# Fitting a nanobody to a DUF5666 domain

This site on a DUF5666 domain-containing protein from Nitrospirota poses a problem of mixed chemistry. Valines and a methionine lie among threonines and charged side chains, so a binder must cover nonpolar surface without stranding polar groups. Every structure and binding change described here is computed, not measured.

Target sequence: MMRRLFGILFFLVLFSPVSWAHEGSAHIMGTVTEIAADHVVVQTTDAKTVTIKTTAKTSYRTTKEASSRDALKVGHRVVAEVTKDATGMTASELRFSSVPPKPGAH

Starting nanobody: QVQLVESGGGLVQAGGSLRLSCAASGASISRFMMTWFRQAPGKEREFVAAVSPDGSSTTYLPSVKGRFTISRDNAKNTVYLQMSSLKPEDTAVYYCGGEGPRRFSLDDEGFYWGQGTQVTVSS

Modelled complex:
């Protein structure tokens, strides 16, 4: 005597770790540790380094307004919008915050 | 809310050693990425070293790698910079900095900064 079992098929929706970086587009967040003529180096929050190329088309802004490369300093916190290609990462935009006020002894 | 206070600077002969400390108060820094910077008179600020929250990852300025060691003691809420084989070029004010555990943000509340300690290396 065969028992009939009706099971509801539970559809496991696979949690896909979808890369939200579009092809060649991503954000890099951290602290500037080096500024060179054609790149900047950023230290991520897990203490790893990322080298980001900059070009004449790279835009610079603070949290409030447009700015310039000359305003960017080592120690600034940044969010870089980058595109990735075979040669590395290139910034389309660098947004940064100013360095906190110096202590009174300075 | 978090305050960072550097200590351990001073005058030292070339080839000598110093240990800088960065004591934190107001909150635990156990989840902070901690960083040392330095600034010599008339020069731009320079990155020196960084350490991950659990201490497992470190990064150094190439010119100090092998001479300086960053470390942390989370139980004491303190970060260290052990400096050896000191050179006159290492003369600067040394600053401790920290990236807080909150979601990354560009506002000033996400990064904490000490007042600095002077290191002077004589020839």
């Amino acid at each position: 005597m065969m028992r009939r079992l009706f099971g509801i098929l539970f559809f496991l929706v696979l949690f896909s770790p979808v890369s939200w970086a579009h092809e060649g587009s991503a954000h890099i967040m951290g602290t500037v540790t080096e500024i060179a003529a054609d790149h900047v180096v950023v230290q991520t929050t897990d203490a790893k380094t990322v080298t980001i190329k900059t070009t004449a088309k790279t835009s610079y802004r603070t949290t409030k307004e447009a700015s310039s490369r000359d305003a960017l300093k080592v120690g600034h916190r940044v969010v870089a919008e980058v595109t990735k290609d075979a040669t590395g990462m290139t910034a389309s935009e660098l947004r940064f915050s100013s360095v906190p006020p110096k202590p009174g002894a300075h | 809310q978090v305050q960072l206070v550097e200590s351990g600077g001073g005058l030292v002969q070339a080839g000598g050693s110093l240990r800088l400390s960065c004591a934190a108060s107001g909150a635990s820094i156990s989840r902070f990425m901690m960083t040392w910077f330095r600034q010599a008179p008339g020069k731009e600020r320079e990155f020196v070293a960084a350490v991950s929250p659990d201490g497992s990852s470190t990064t150094y300025l190439p010119s100090v790698k092998g001479r300086f060691t960053i470390s942390r003691d989370n139980a004491k809420n303190t970060v260290y910079l052990q400096m050896s084989s000191l050179k006159p070029e290492d003369t600067a004010v040394y600053y401790c900095g920290g990236e807080g555990p909150r979601r990354f943000s560009l506002d000033d509340e996400g990064f904490y900064w000490g007042q600095g300690t002077q290191v002077t290396v004589s020839s």

Numbering runs sequentially along each chain, and residues are the nanobody's unless marked as the target's.

Initially, CDR3 sets Phe104 and Leu106 against the target strand from Arg77 to Val79, while Glu99 forms a salt bridge with that arginine. CDR1 and CDR2 meet the target's Gln43 to Ala47 turn.

## Leu106 to Arg

This substitution is predicted to diminish binding. Leu106 rests among target Thr63, Arg77, Val78, Val79, Arg95 and Phe96, whereas the mutant cannot be placed reliably. A positive charge probably suits neither the nonpolar residues nor the arginines. The starting design remains the running best.

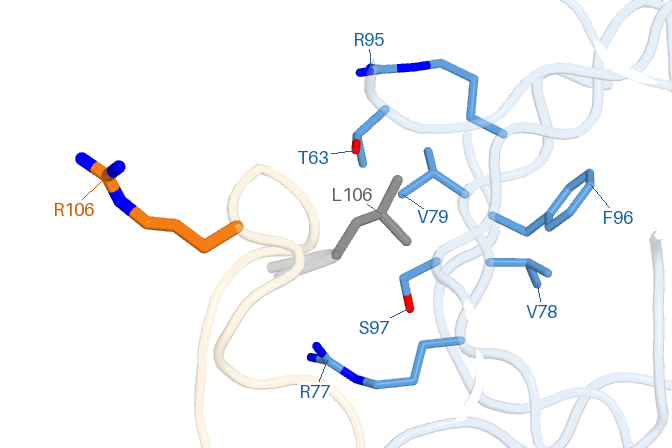
Leu106 to Arg near target Arg77, Val79 and Arg95, with the old side chain gray, the new one orange and target residues blue. These views use one predicted model apiece and draw its polar contacts as dashes; the text counts only contacts that most of the models share.

## Met33 to Phe, Ser52 to Asn, Phe111 to Tyr

Together these are predicted to diminish binding. Met33 in CDR1 lies against target Gln43, Thr45 and Ala47, while Ser52 in CDR2 and Phe111 in CDR3 only graze the surface. With no dependable model of the mutant complex, the cause is unclear, and the set is dropped.

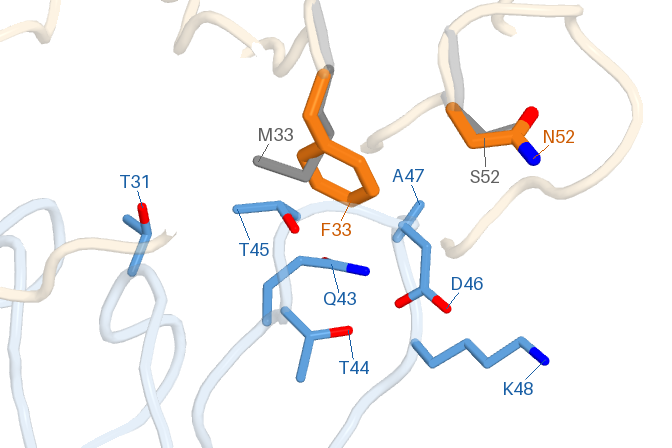
Met33 to Phe and Ser52 to Asn beside target Gln43 through Lys48.

## Ser52 to Asn, Ser57 to Asn, Gly100 to Asn, Phe111 to Tyr

This mutant is predicted to boost binding and becomes the running best. Where the CDR2 serines hardly reached, Asn52 meets target Asp46, and Asn57 hydrogen-bonds to that residue's backbone and touches target Ala47. Tyr111 settles against target Arg77, while Asn100 makes no lasting contact. The longer amides plausibly close a gap, although no substitution is isolated.

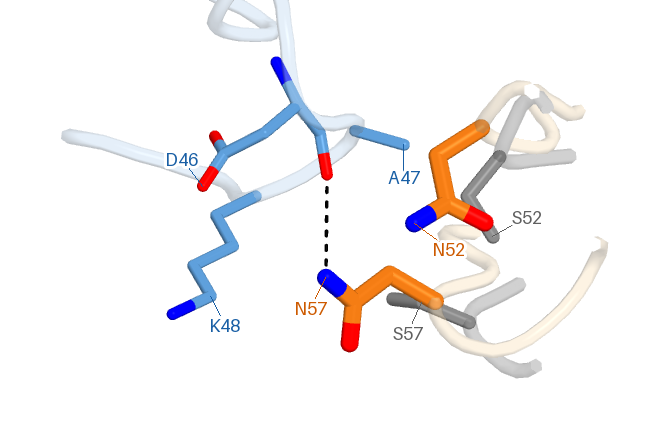
Ser57 to Asn and Ser52 to Asn with target Asp46, Ala47 and Lys48.

## Val51 to Tyr, Thr59 to Val, Pro101 to Ile, Leu106 to Pro

Binding is predicted to diminish sharply, so the running best stands. No trustworthy pose emerges. Valine lacks the hydroxyl that Thr59 can offer target Gln43, and proline removes the leucine side chain while constraining CDR3. Either could contribute, as could the other changes.

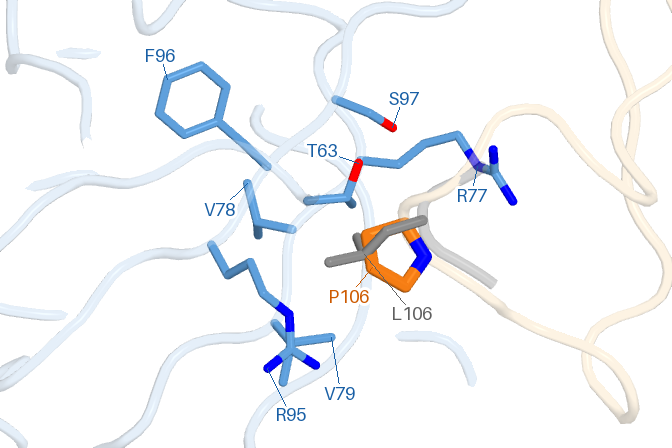
Leu106 to Pro among target Thr63, Val79, Arg95 and Phe96.

## Val51 to Gly, Leu106 to Val, Asp107 to Glu

Predicted binding is essentially unchanged, and the mutant is not carried forward. Val106 keeps most of leucine's neighbours, suggesting that a smaller aliphatic group is tolerated. Position 107 loses its backbone hydrogen bond to target Arg77, but Asp108 gains one, perhaps compensating. Val51 has little contact to lose.

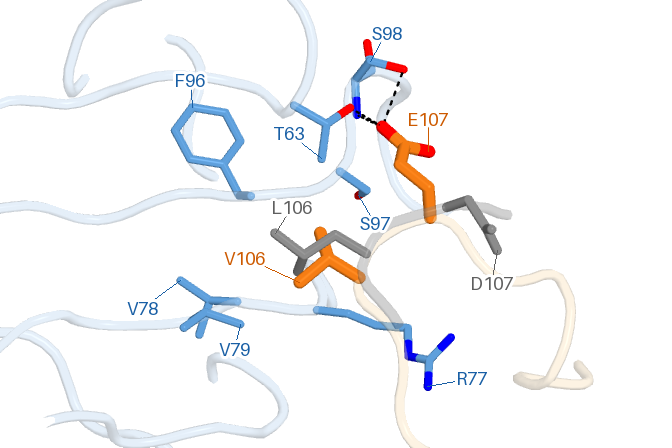
Leu106 to Val and Asp107 to Glu near target Thr63, Arg77 and Phe96.

## Met33 to Phe, Pro53 to Ala, Pro101 to Ala

These substitutions are predicted to boost binding, and all are kept. Phe33 covers target Thr45 and Ala47, while Ala53 makes no steady contact. Ala101 forms a backbone hydrogen bond to target Thr45, possibly because alanine has the amide hydrogen that proline lacks. Phe33 also appeared in a rejected mutant, so its value may depend on its company.

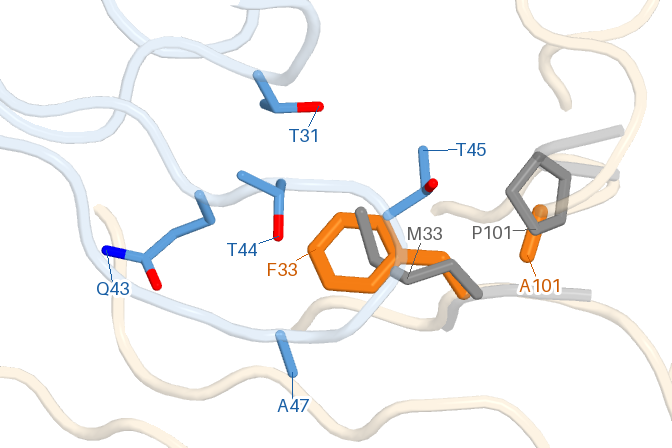
Met33 to Phe and Pro101 to Ala beside target Thr44, Thr45 and Ala47.

## Phe33 to Met, Ala53 to Pro, Tyr111 to Phe

This partial reversal is predicted to diminish binding and is discarded. Position 33 loses target Ala47, and position 111 loses target Pro101. The nanobody's Ala101, though unchanged, gives up its hydrogen bond, which suggests that the bond needs support from surrounding residues.

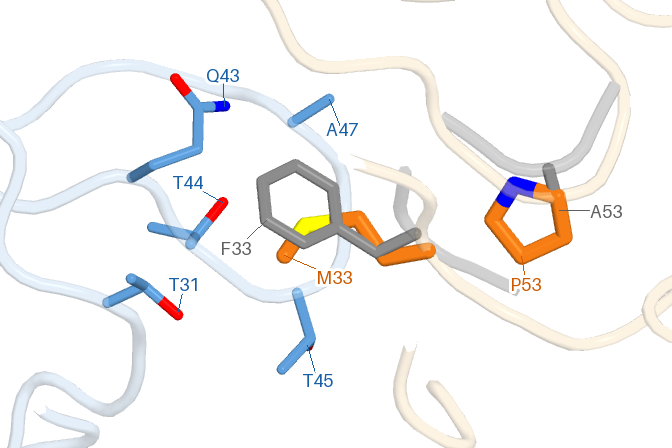
Phe33 to Met and Ala53 to Pro with target Gln43, Thr45 and Ala47.

## Gly110 to Asp

On its own, this CDR3 substitution is predicted to boost binding, giving a new running best. Glycine has no stable contact, and aspartate merely brushes target Arg77. Elsewhere, Glu99 gains a hydrogen bond to target Thr31, Phe37 meets the same threonine, and Phe33 reaches target Thr44. Charge attraction or a less flexible loop may be responsible.

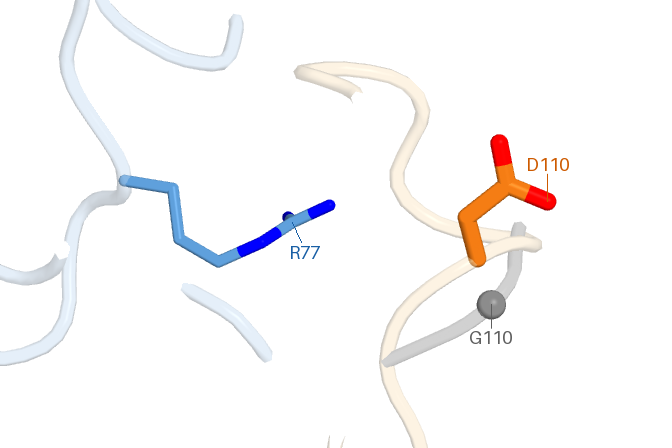
Gly110 to Asp beside target Arg77.

## Thr59 to Arg, Glu99 to Tyr, Phe104 to Asn, Asp110 to Tyr

The combination is predicted to diminish binding greatly and is rejected. Its pose is uncertain, but it removes two acids near target Arg77, a hydrogen-bonding partner of target Gln43, and the ring spanning target Met29 and Val79. The blame cannot be apportioned.

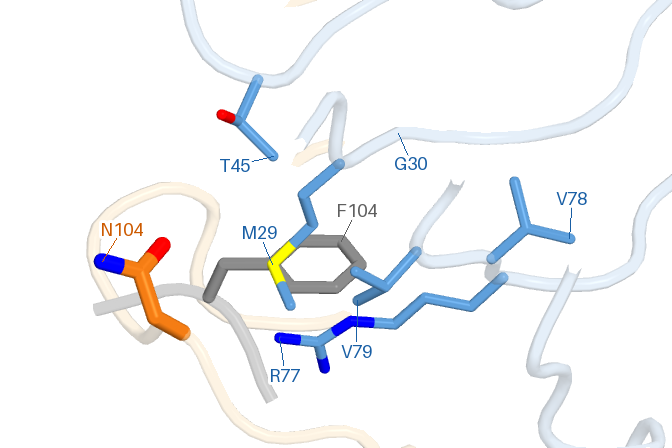
Phe104 to Asn near target Met29, Gly30, Arg77 and Val79.

## Phe33 to Trp, Phe104 to Ser, Tyr111 to Phe

Predicted binding diminishes steeply, leaving the running best in place. No reliable complex is available to inspect. Serine presumably cannot cover the surface under Phe104, tryptophan may crowd the target turn, and position 111 loses its hydroxyl.

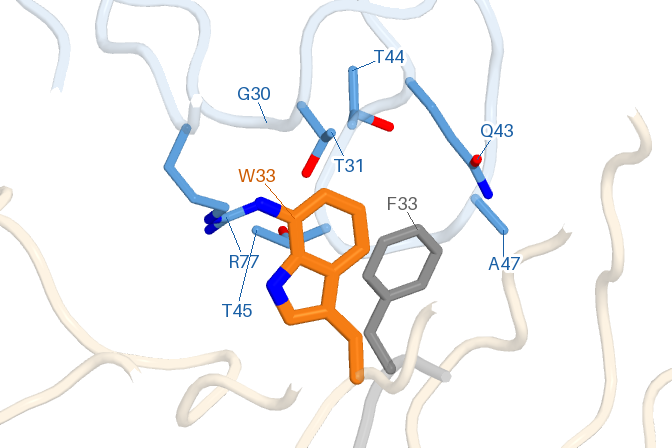
Phe33 to Trp with target Thr31, Gln43, Thr45 and Ala47.

## Ala50 to Leu, Asn57 to Lys, Asp107 to Glu, Asp110 to Tyr

This set is predicted to diminish binding substantially and is not kept. The nanobody shifts, with Leu50 now touching target Thr31. Lys57 loses asparagine's hydrogen bonds to target Asp46, Glu107 loses the backbone bond to target Arg77, and Tyr110 finds no steady partner. New packing apparently cannot repay these losses.

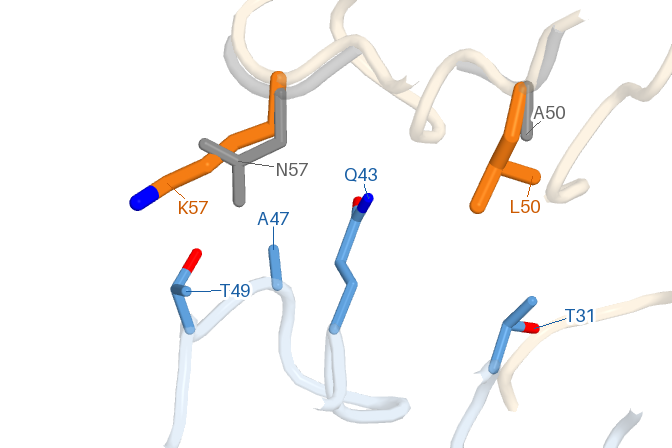
Asn57 to Lys and Ala50 to Leu near target Thr31, Gln43, Ala47 and Thr49.

## Asn52 to Gln

One extra methylene is predicted to diminish binding sharply, so Asn52 stays. Glutamine leaves target Asp46 and hydrogen-bonds instead to target Gln43 and the backbone of target Thr44. Meanwhile Phe33 trades target Thr44, Thr45 and Ala47 for Gln43. The longer amide seems to find partners at its neighbour's expense.

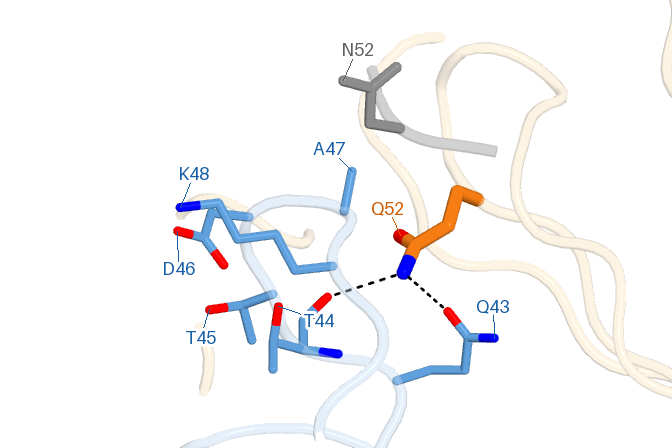
Asn52 to Gln along target Gln43 through Lys48.

## Phe33 to Gln, Leu106 to Ile, Asp108 to Ser

These changes are predicted to diminish binding and are set aside. Gln33 adds hydrogen bonds to the target turn's backbone, but Thr59 loses target Gln43, Ile106 lacks leucine's contact with target Arg77, and Ser108 loses aspartate's glancing contacts. New hydrogen bonds must pay for displaced water, which may limit their worth here.

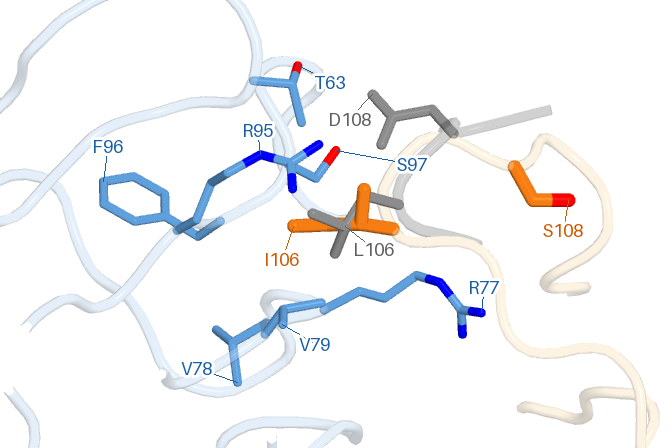
Leu106 to Ile and Asp108 to Ser with target Arg77, Val79, Phe96 and Ser97.

## Phe33 to His, Asn52 to Asp, Thr58 to Val, Leu106 to Asn

Binding is predicted to diminish markedly, and the running best holds. The mutant cannot be positioned with confidence. Asp52 would face a like charge at target Asp46, and Asn106 would bring an amide into largely nonpolar surroundings, both plausible penalties.

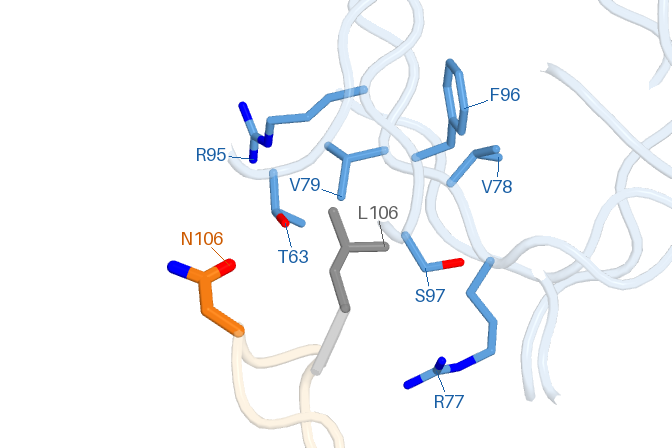
Leu106 to Asn among target Thr63, Val78, Val79 and Phe96.

## Phe104 to Leu

This single substitution is predicted to diminish binding greatly and is dropped. Phenylalanine spans target Met29, Gly30, Arg77, Val78 and Val79, whereas leucine retains only the methionine. A salt bridge gained between Glu44 and target Lys73 does not compensate. The patch appears to need a broad, flat ring, beyond simple hydrophobicity.

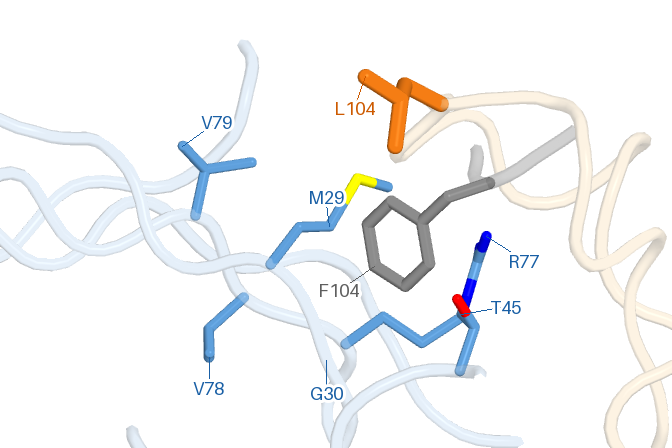
Phe104 to Leu near target Met29, Gly30 and Arg77 through Val79.

## Asn57 to Asp, Asp107 to Glu, Asp108 to Thr

The mutant is predicted to diminish binding severely and is not adopted. Asp57 abandons target Asp46 for target Gln43 and Thr49, perhaps through charge repulsion. Glu107 again loses the backbone bond to target Arg77, and Thr108 does not replace it as Asp108 once did.

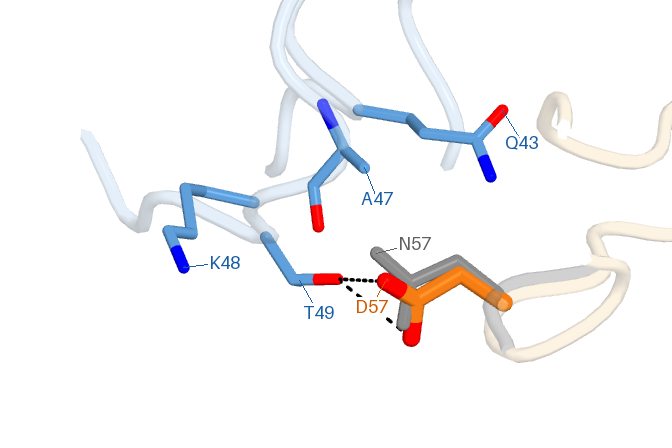
Asn57 to Asp beside target Gln43, Ala47, Lys48 and Thr49.

## The resulting design

The overall best is the mutant that introduced Asp110, which also carries Phe33, Asn52, Ala53, Asn57, Asn100, Ala101 and Tyr111. It is predicted to bind far better than the starting nanobody, with moderate confidence in the modelled interface.

Final sequence: QVQLVESGGGLVQAGGSLRLSCAASGASISRFFMTWFRQAPGKEREFVAAVNADGSNTTYLPSVKGRFTISRDNAKNTVYLQMSSLKPEDTAVYYCGGENARRFSLDDEDYYWGQGTQVTVSS

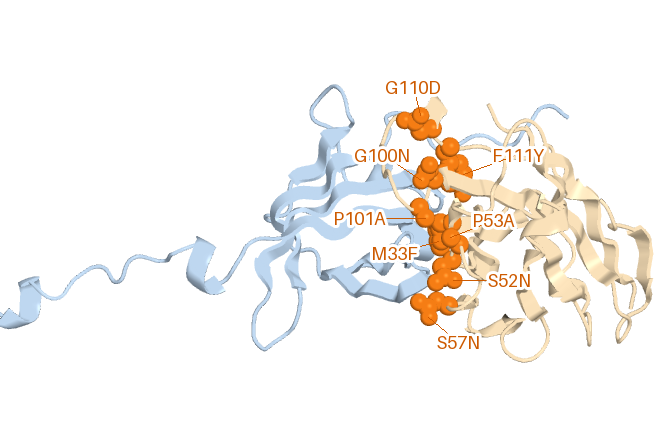
The final complex, with the target pale blue, the nanobody pale orange and side chains that differ from the start as orange spheres.

## What this target wants

In CDR3, the predictions favor an aromatic ring at 104 over target Met29, Gly30 and Val79, and an aliphatic residue at 106, where valine appears tolerable in place of leucine. Target Arg77 is best surrounded, with a salt bridge from Glu99, backbone hydrogen bonds from Ser105 and Asp107, Tyr111 alongside and Asp110 nearby.

At the target turn, they favor short, neutral amides at 52 and 57 facing target Asp46. Phe33, the Thr59 hydroxyl and the Ala101 backbone complete that contact, while framework Phe37 and Phe47 cover adjacent surface. The evidence is cleanest for Asn52, Phe104 and Asp110, whose positions were each changed alone.

The predictions disfavor smaller side chains at 104, glutamine at 52 and arginine at 106. Less directly, they argue against proline or asparagine at 106, charges at 52 or 57, and removing the acids around target Arg77.